Minibinder substitutions against a Sphingomonas DUF3828 domain-containing protein

The starting design is a helical minibinder of 92 residues that sits mainly against loops of the target, a DUF3828 domain-containing protein from Sphingomonas. All structures and binding outcomes here are computed, with none measured experimentally.

Target sequence: MKQALIALALIAAAPAPAGPAASAKAFVDSLYRPWIASLKRDSSADRTGYMPKDDESVYIPELSALLNKDQRISNRTGDVGVIDWVILCSCQDDGGLGYRVTIPVATAKTATAKVALSFGGKYDRTLTLKLMKLPAGWRIADVADTDMPSLLALLRKELRGKK

Starting design: MTPEERRAYLAEKRRYVPRFDAALREIEAAVEAAGDADDRERFRIVFGIMKRWGGLYRAIYLALIESEDPALRRVGELLYERFDLRRPHRRR

Here is the predicted structure of the unmutated complex.
């Protein structure tokens, strides 16, 4: 008797059409693709660059609120806030920005995205995005890079006790 | 970054990044429109514009440092102090 039945348990089933990894990847792509396309446009009618918003369409409510608080303090004092770089590229210069995303871990409610960033076609650094699935869709719950293990922790610490 | 390296960097940005020139023109116009505003108000105006343009931060403040307009140079120096001195290892 042939043992053709042994391999059937190898794949514990990524879900088919809205599988969490595929939908998490689609969310991350929805942040980067239009942004990177806008960086390449040369149009006299487009007087501002596009960037993903720092709001609840992108981040979970707590993270969005902390980013808004940092902005309010910066506006009030006239000083640079805690966030003095572009979060989603971990950069102050987006020239030649490219990306590739993988989703090594995903469940129905959470995912981890690794975003390999390149500048001028050369790999530079990888972001780790912690993602949460909310009723309205996927959101970024935290960001990490080489120099900052948690954006959420950084903002909580730096903004504690401030209005 | 040496002055020569800065000039080469800026020349490349002007040649290959059309939105860089647009951002600088907006900043220059806004500072001129502000008239006799003090350095704090100019800084607030310029930083607000920079944030809308996103990842042009370094290109902008390095260009402002070399501006012929003393008001823009002063803002560029304030930005450089805040960005490069506070987080030097975040440069790309």

The contacted loops are rich in aspartate. On the binder, Y9, K13 and R19 reach target D93 and D94, while the backbone at G55, Y57 and R58 hydrogen bonds to target D94 and Q92. F43, F47 and F83 gather around target V80, and R82 and R87 form salt bridges with target D79 and D84. Each trial is compared with its parent, the best design up to that point. Substitutions are always in the binder, and residues belong to the binder unless identified as the target's.

Trial 1, R44->Q/Y57->D, is a far better predicted binder. In helix 3, R44 only grazes target N75, whereas Q44 hydrogen bonds to the backbone of target T77 and rests against target G78. In helix 4, D57 gives up the tyrosine's packing against target D84 and Q92 but keeps the backbone bond to the latter. The shorter glutamine may fit its loop better, though either substitution could account for the gain. Both are carried forward.

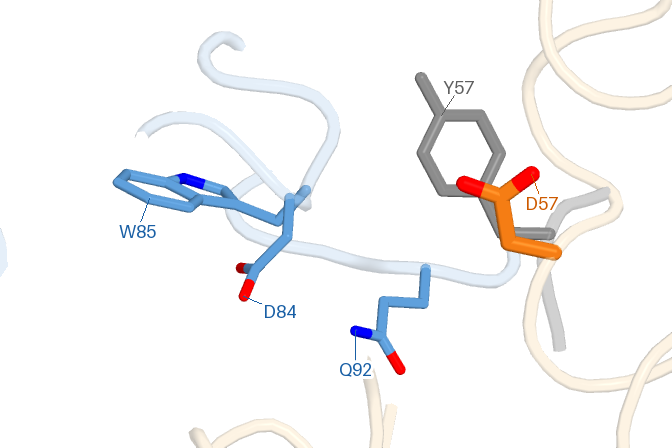
Y57->D near target D84, W85 and Q92, with the old side chain gray, the new one orange and target residues blue. Dashes in these pictures mark polar contacts in a single prediction; the description keeps to bonds found in a majority of the models.

Trial 2, G55->T/R58->D, is predicted to impair binding severely. The variant has no reliable placement on the target. In the parent, loop residue G55 and helix 4 residue R58 bond backbone to backbone with target D94 and Q92. A branched threonine may crowd this close approach, and an aspartate may be repelled by the acidic loop.

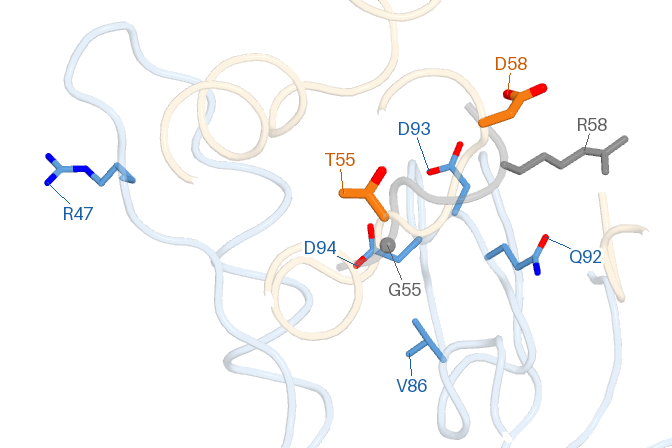
G55->T/R58->D with target Q92, D93 and D94.

In trial 3, Y9->H/F83->I, the modelled interface deteriorates sharply. H9 preserves the hydrogen bond from helix 1 to target D93. In helix 5, I83 still lies against target V80 and Q92, but lacks the phenylalanine's contact with target D84 and its backbone bond to target Q92. This suggests that the broad ring matters, although it is not tested alone.

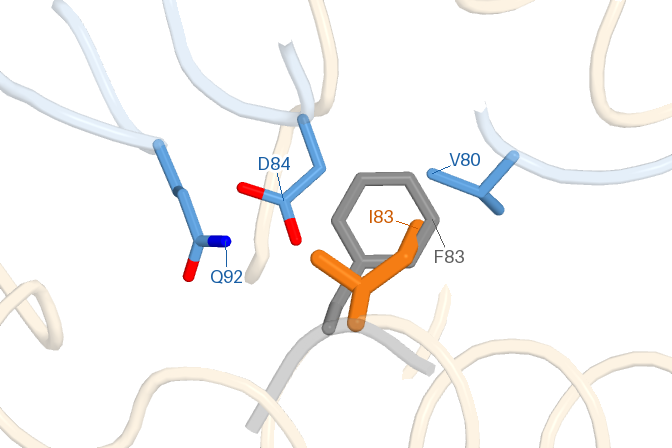
F83->I with target V80, D84 and Q92.

Trial 4, F47->R/R52->K, is expected to be a much weaker binder. Both positions are in helix 3. F47 covers target D79 and V80, while R47 in the variant only skims that area. Position 52 loses contacts that were already marginal. The likelier cost is replacing a nonpolar ring with a charged group beside the target's valine.

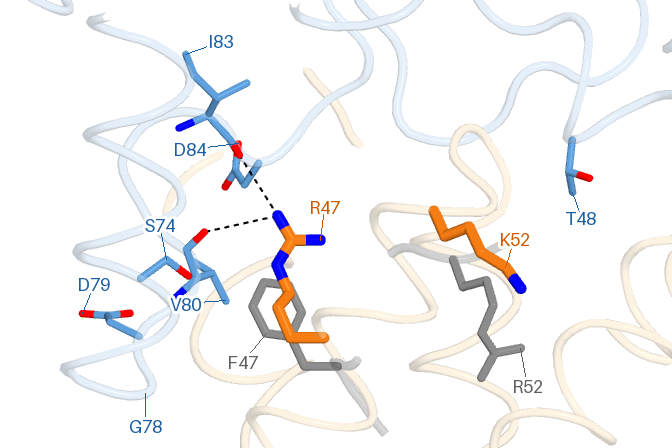
F47->R/R52->K with target T48, D79, V80 and D84.

Trial 5, L56->V/H89->F, is a far poorer predicted binder. No dependable pose emerges. In the parent, loop residue L56 just brushes target Q92, and H89 in the tail hydrogen bonds to target D147. Phenylalanine cannot make that side-chain bond, and valine might distort the backbone next to G55, but both explanations are tentative.

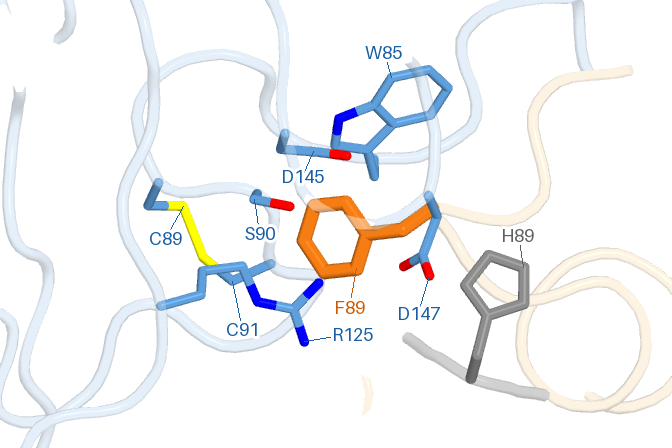
H89->F laid onto the parent's pose, with target W85, D145 and D147.

With F43->W/F83->G/R86->Y in trial 6, the modelled interface deteriorates greatly. The binder shifts on the target. W43 in helix 3 makes fuller contact with target G78, D79 and V80, but helix 5 loses much of its hold. G83 has no side chain to pack, and Y86 loses the arginine's salt bridge to target D84 and its bond to the backbone of target G81. These losses probably outweigh any benefit from the tryptophan.

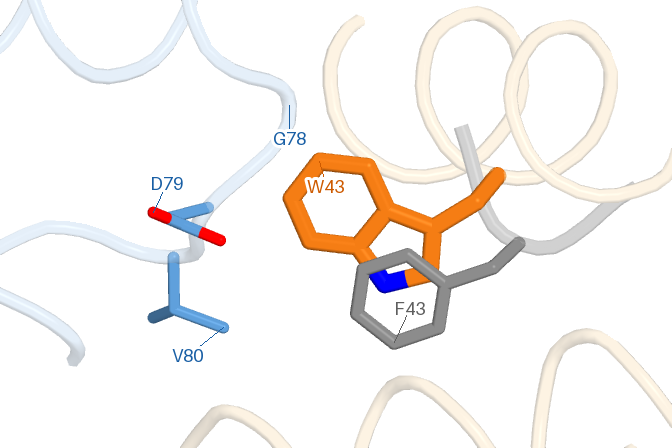
F43->W with target G78, D79 and V80.

Trial 7, K13->E/V17->S, is predicted to improve binding. E13 in helix 1 trades a salt bridge with target D93 for an unfavorable pairing of negative charges, yet also hydrogen bonds to the backbone of target G95. Loop position 17 makes only light contact before and after. Nearby Y16 now settles against target G95, G96 and G120, which may offset the repulsion. This variant becomes the parent.

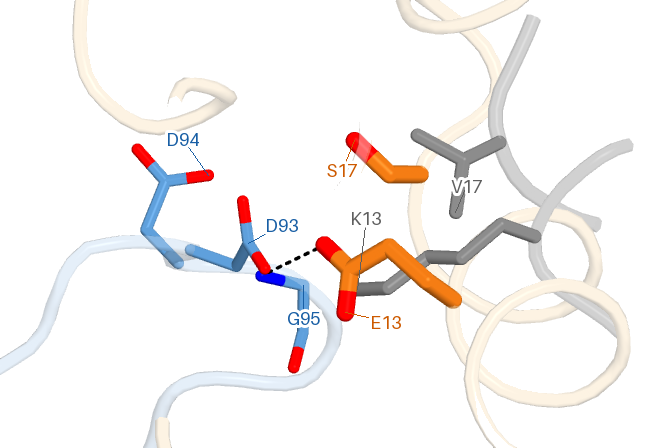
K13->E/V17->S with target D93, D94 and G95, the old binder laid onto the new pose.

Trial 8, E13->K/K51->Q, is a much poorer predicted binder. K13 forms salt bridges with target D93 and D94. In helix 3, the bond from K51 to target N75 gives way to bonds from Q51 to target Y50 and R47. These look favorable, but G55 loses its backbone bond to target D94 and Y16 loses some packing, which may matter more.

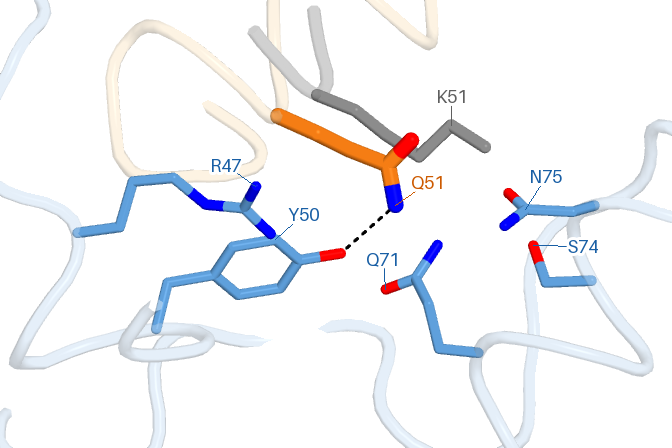
K51->Q with target R47, Y50, Q71 and N75.

Trial 9, R40->H/W53->R/R82->Y, is expected to be a weaker binder. R40 in helix 3 and R82 in helix 5 both pair with target D79, and neither replacement does, although Y82 stays against target V80. At the other end of helix 3, R53 exchanges the tryptophan's packing on target S44 and A45 for a position near the positively charged target R47. Poorer charge matching plausibly explains the decline.

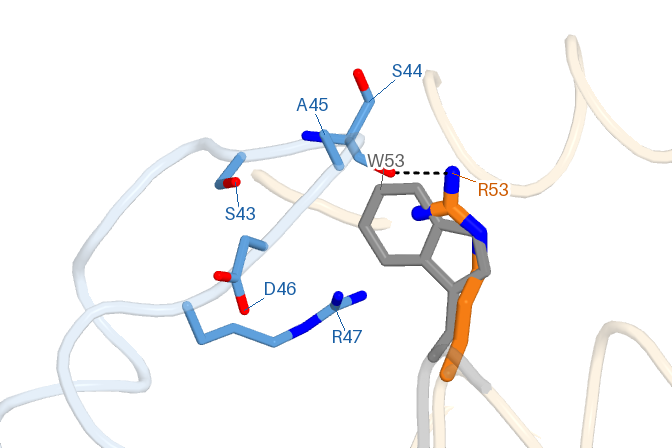
W53->R with target S44, A45 and R47.

Trial 10, E13->P/P18->L/Y61->F, leaves predicted binding about the same. P13 has no lasting contact with the target, and F61 in helix 4 lacks the hydroxyl that bonded to target Q92. In helix 2, L18 lies against target D42 and S44 and, unlike proline, has a backbone NH to donate. It gains a backbone bond to target D42, while R15 picks up a salt bridge with target D93. Gains and losses appear to cancel, and the parent stays.

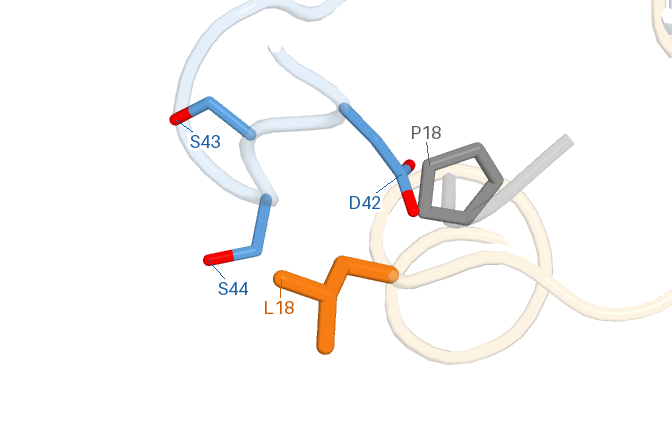
P18->L with target D42, S43 and S44, the old binder laid onto the new pose.

Trial 11, R52->Q/A59->L/R91->Q, is predicted to impair binding greatly. Neither glutamine holds a contact, though R52 only grazed the target and R91 in the tail sat near a like charge, target R125. In helix 4, L59 loses the alanine's backbone bond to target D93, and Y9 also lets go of that aspartate. The bulkier leucine may disturb the fit around this loop.

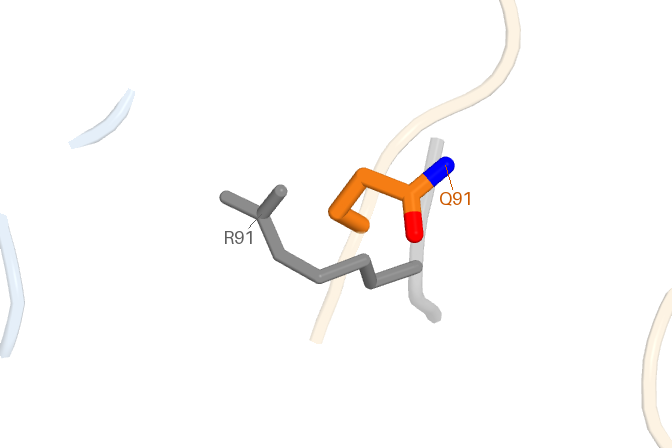
R91->Q, with the old binder laid onto the new pose and no target residue close enough to draw.

In trial 12, E13->K/D84->Y, the modelled interface deteriorates substantially. K13 again pairs with target D93 and D94, while binder position 84 in helix 5 has no steady contact as either residue. Meanwhile G55, L56 and D57 lose their backbone bonds to target D94 and Q92. That loss may be the cost, but the local contacts do not explain why it happens.

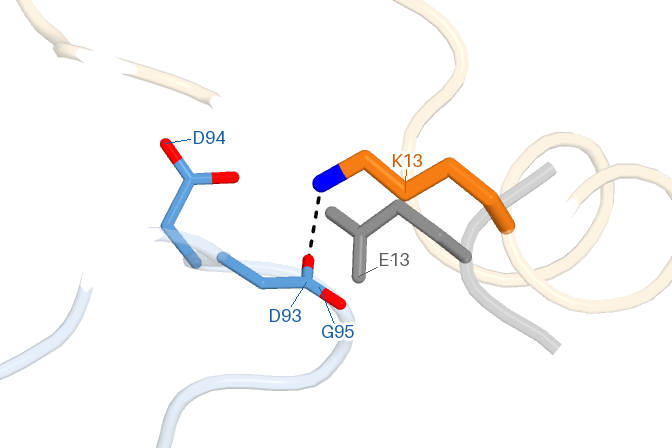
E13->K with target D93, D94 and G95.

Trial 13, K51->R/G55->L, is expected to be a far weaker binder. Its position on the target is uncertain, so new contacts cannot be assigned. In the parent, K51 bonds to target N75 and G55 to the backbone of target D94. Arginine retains the lysine's charge, making the added bulk at position 55 the stronger suspect, as trial 2 also hints.

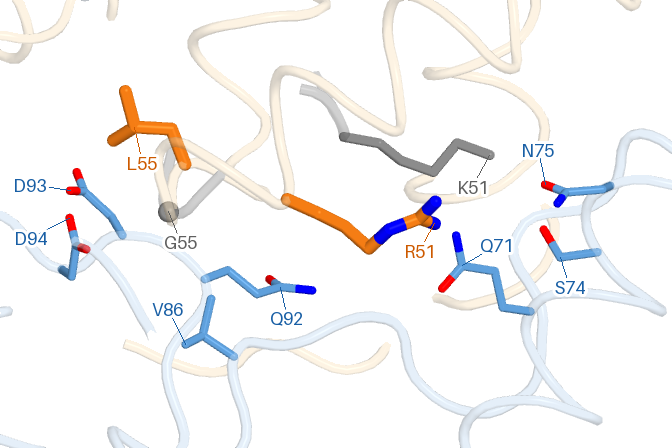
K51->R/G55->L with target N75, Q92, D93 and D94.

Trial 14, A59->T/H89->Y, is a poorer predicted binder. T59 keeps the backbone bond to target D93 and adds a side-chain bond to it. Y89, however, loses the histidine's packing against target D147, and the bonds from Y61 to target Q92 and from R86 to target G81 disappear. The extra hydrogen bond apparently does not compensate.

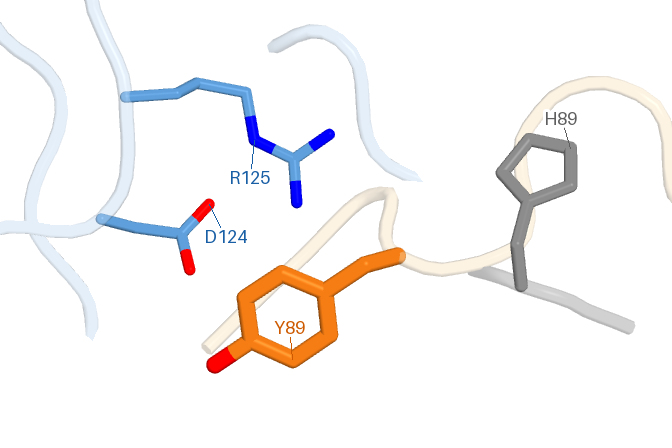
H89->Y with target D124 and R125, the old binder laid onto the new pose.

With E13->K/K51->Q/D84->Y in trial 15, the modelled interface improves. K13 restores the salt bridge to target D93, Q51 bonds to target Q71 where the lysine reached target N75, and R58 regains its backbone bond to target Q92. Y84 still has no steady contact. Trials 8 and 12 each contain part of this set and fare far worse, so the substitutions seem to depend on one another, for reasons the contacts leave unclear. All three are carried forward.

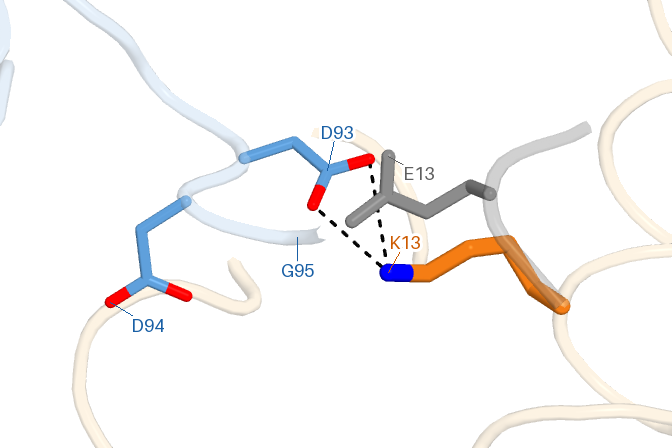
E13->K with target D93, D94 and G95.

Trial 16, W53->Y/G55->L, is predicted to impair binding heavily. W53 lies against target R47 and bonds backbone to backbone with target G49, and Y53 does neither. L55 loses the glycine's bond to target D94, and the whole binder shifts. Crowding at position 55 again fits the result, though the smaller ring at 53 may contribute.

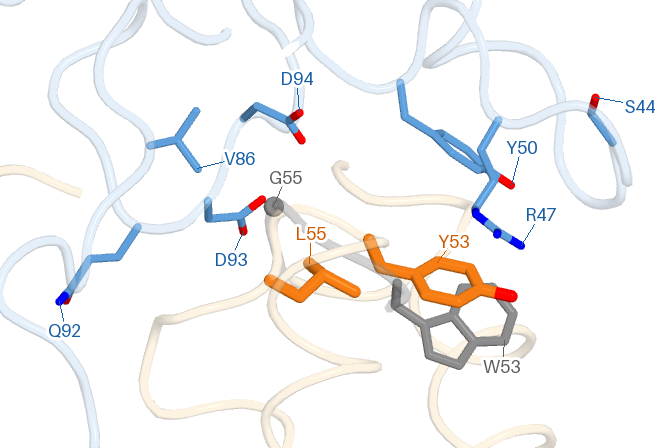
W53->Y/G55->L with target R47, Q92, D93 and D94.

The best design overall comes from trial 15. It carries V17->S/R44->Q/K51->Q/Y57->D/D84->Y relative to the start and is a far better predicted binder, with a confidently modelled interface.

Final design: MTPEERRAYLAEKRRYSPRFDAALREIEAAVEAAGDADDRERFQIVFGIMQRWGGLDRAIYLALIESEDPALRRVGELLYERFYLRRPHRRR

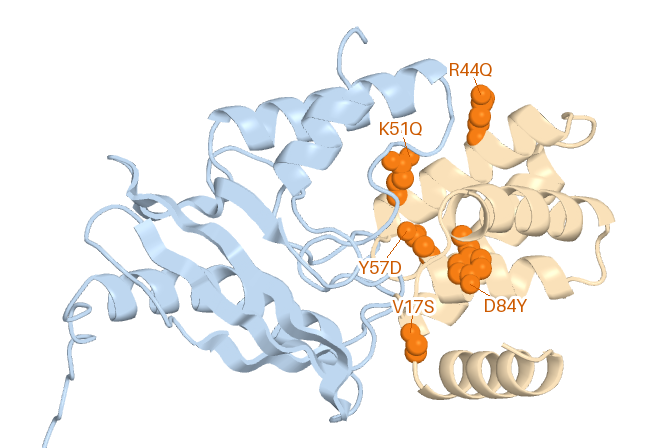
The final complex, with the target pale blue, the binder pale orange and side chains that differ from the start as orange spheres.

Against this target, the predictions favor a close backbone fit from binder positions 55 to 58 along target Q92 to D94, with glycine at 55 and a small residue at 59. They favor phenylalanines at 47 and 83 around target V80, tryptophan at 53 against target R47, and arginines at 82, 86 and 87 facing target D79 and D84. The best design also uses neutral hydrogen-bonding side chains, with S17 reaching target D42, Q51 reaching target Q71 and H89 reaching target Q92. Position 13 is more permissive, accepting lysine, glutamate or proline depending on the other substitutions.

The predictions disfavor added bulk at 55, loss of the rings at 47 and 83, a positive charge at 53, and phenylalanine or tyrosine at 89. Extra salt bridges do not rescue variants that lose backbone bonds to the target loop. Every trial changes several residues together, so these preferences for individual positions remain inferences.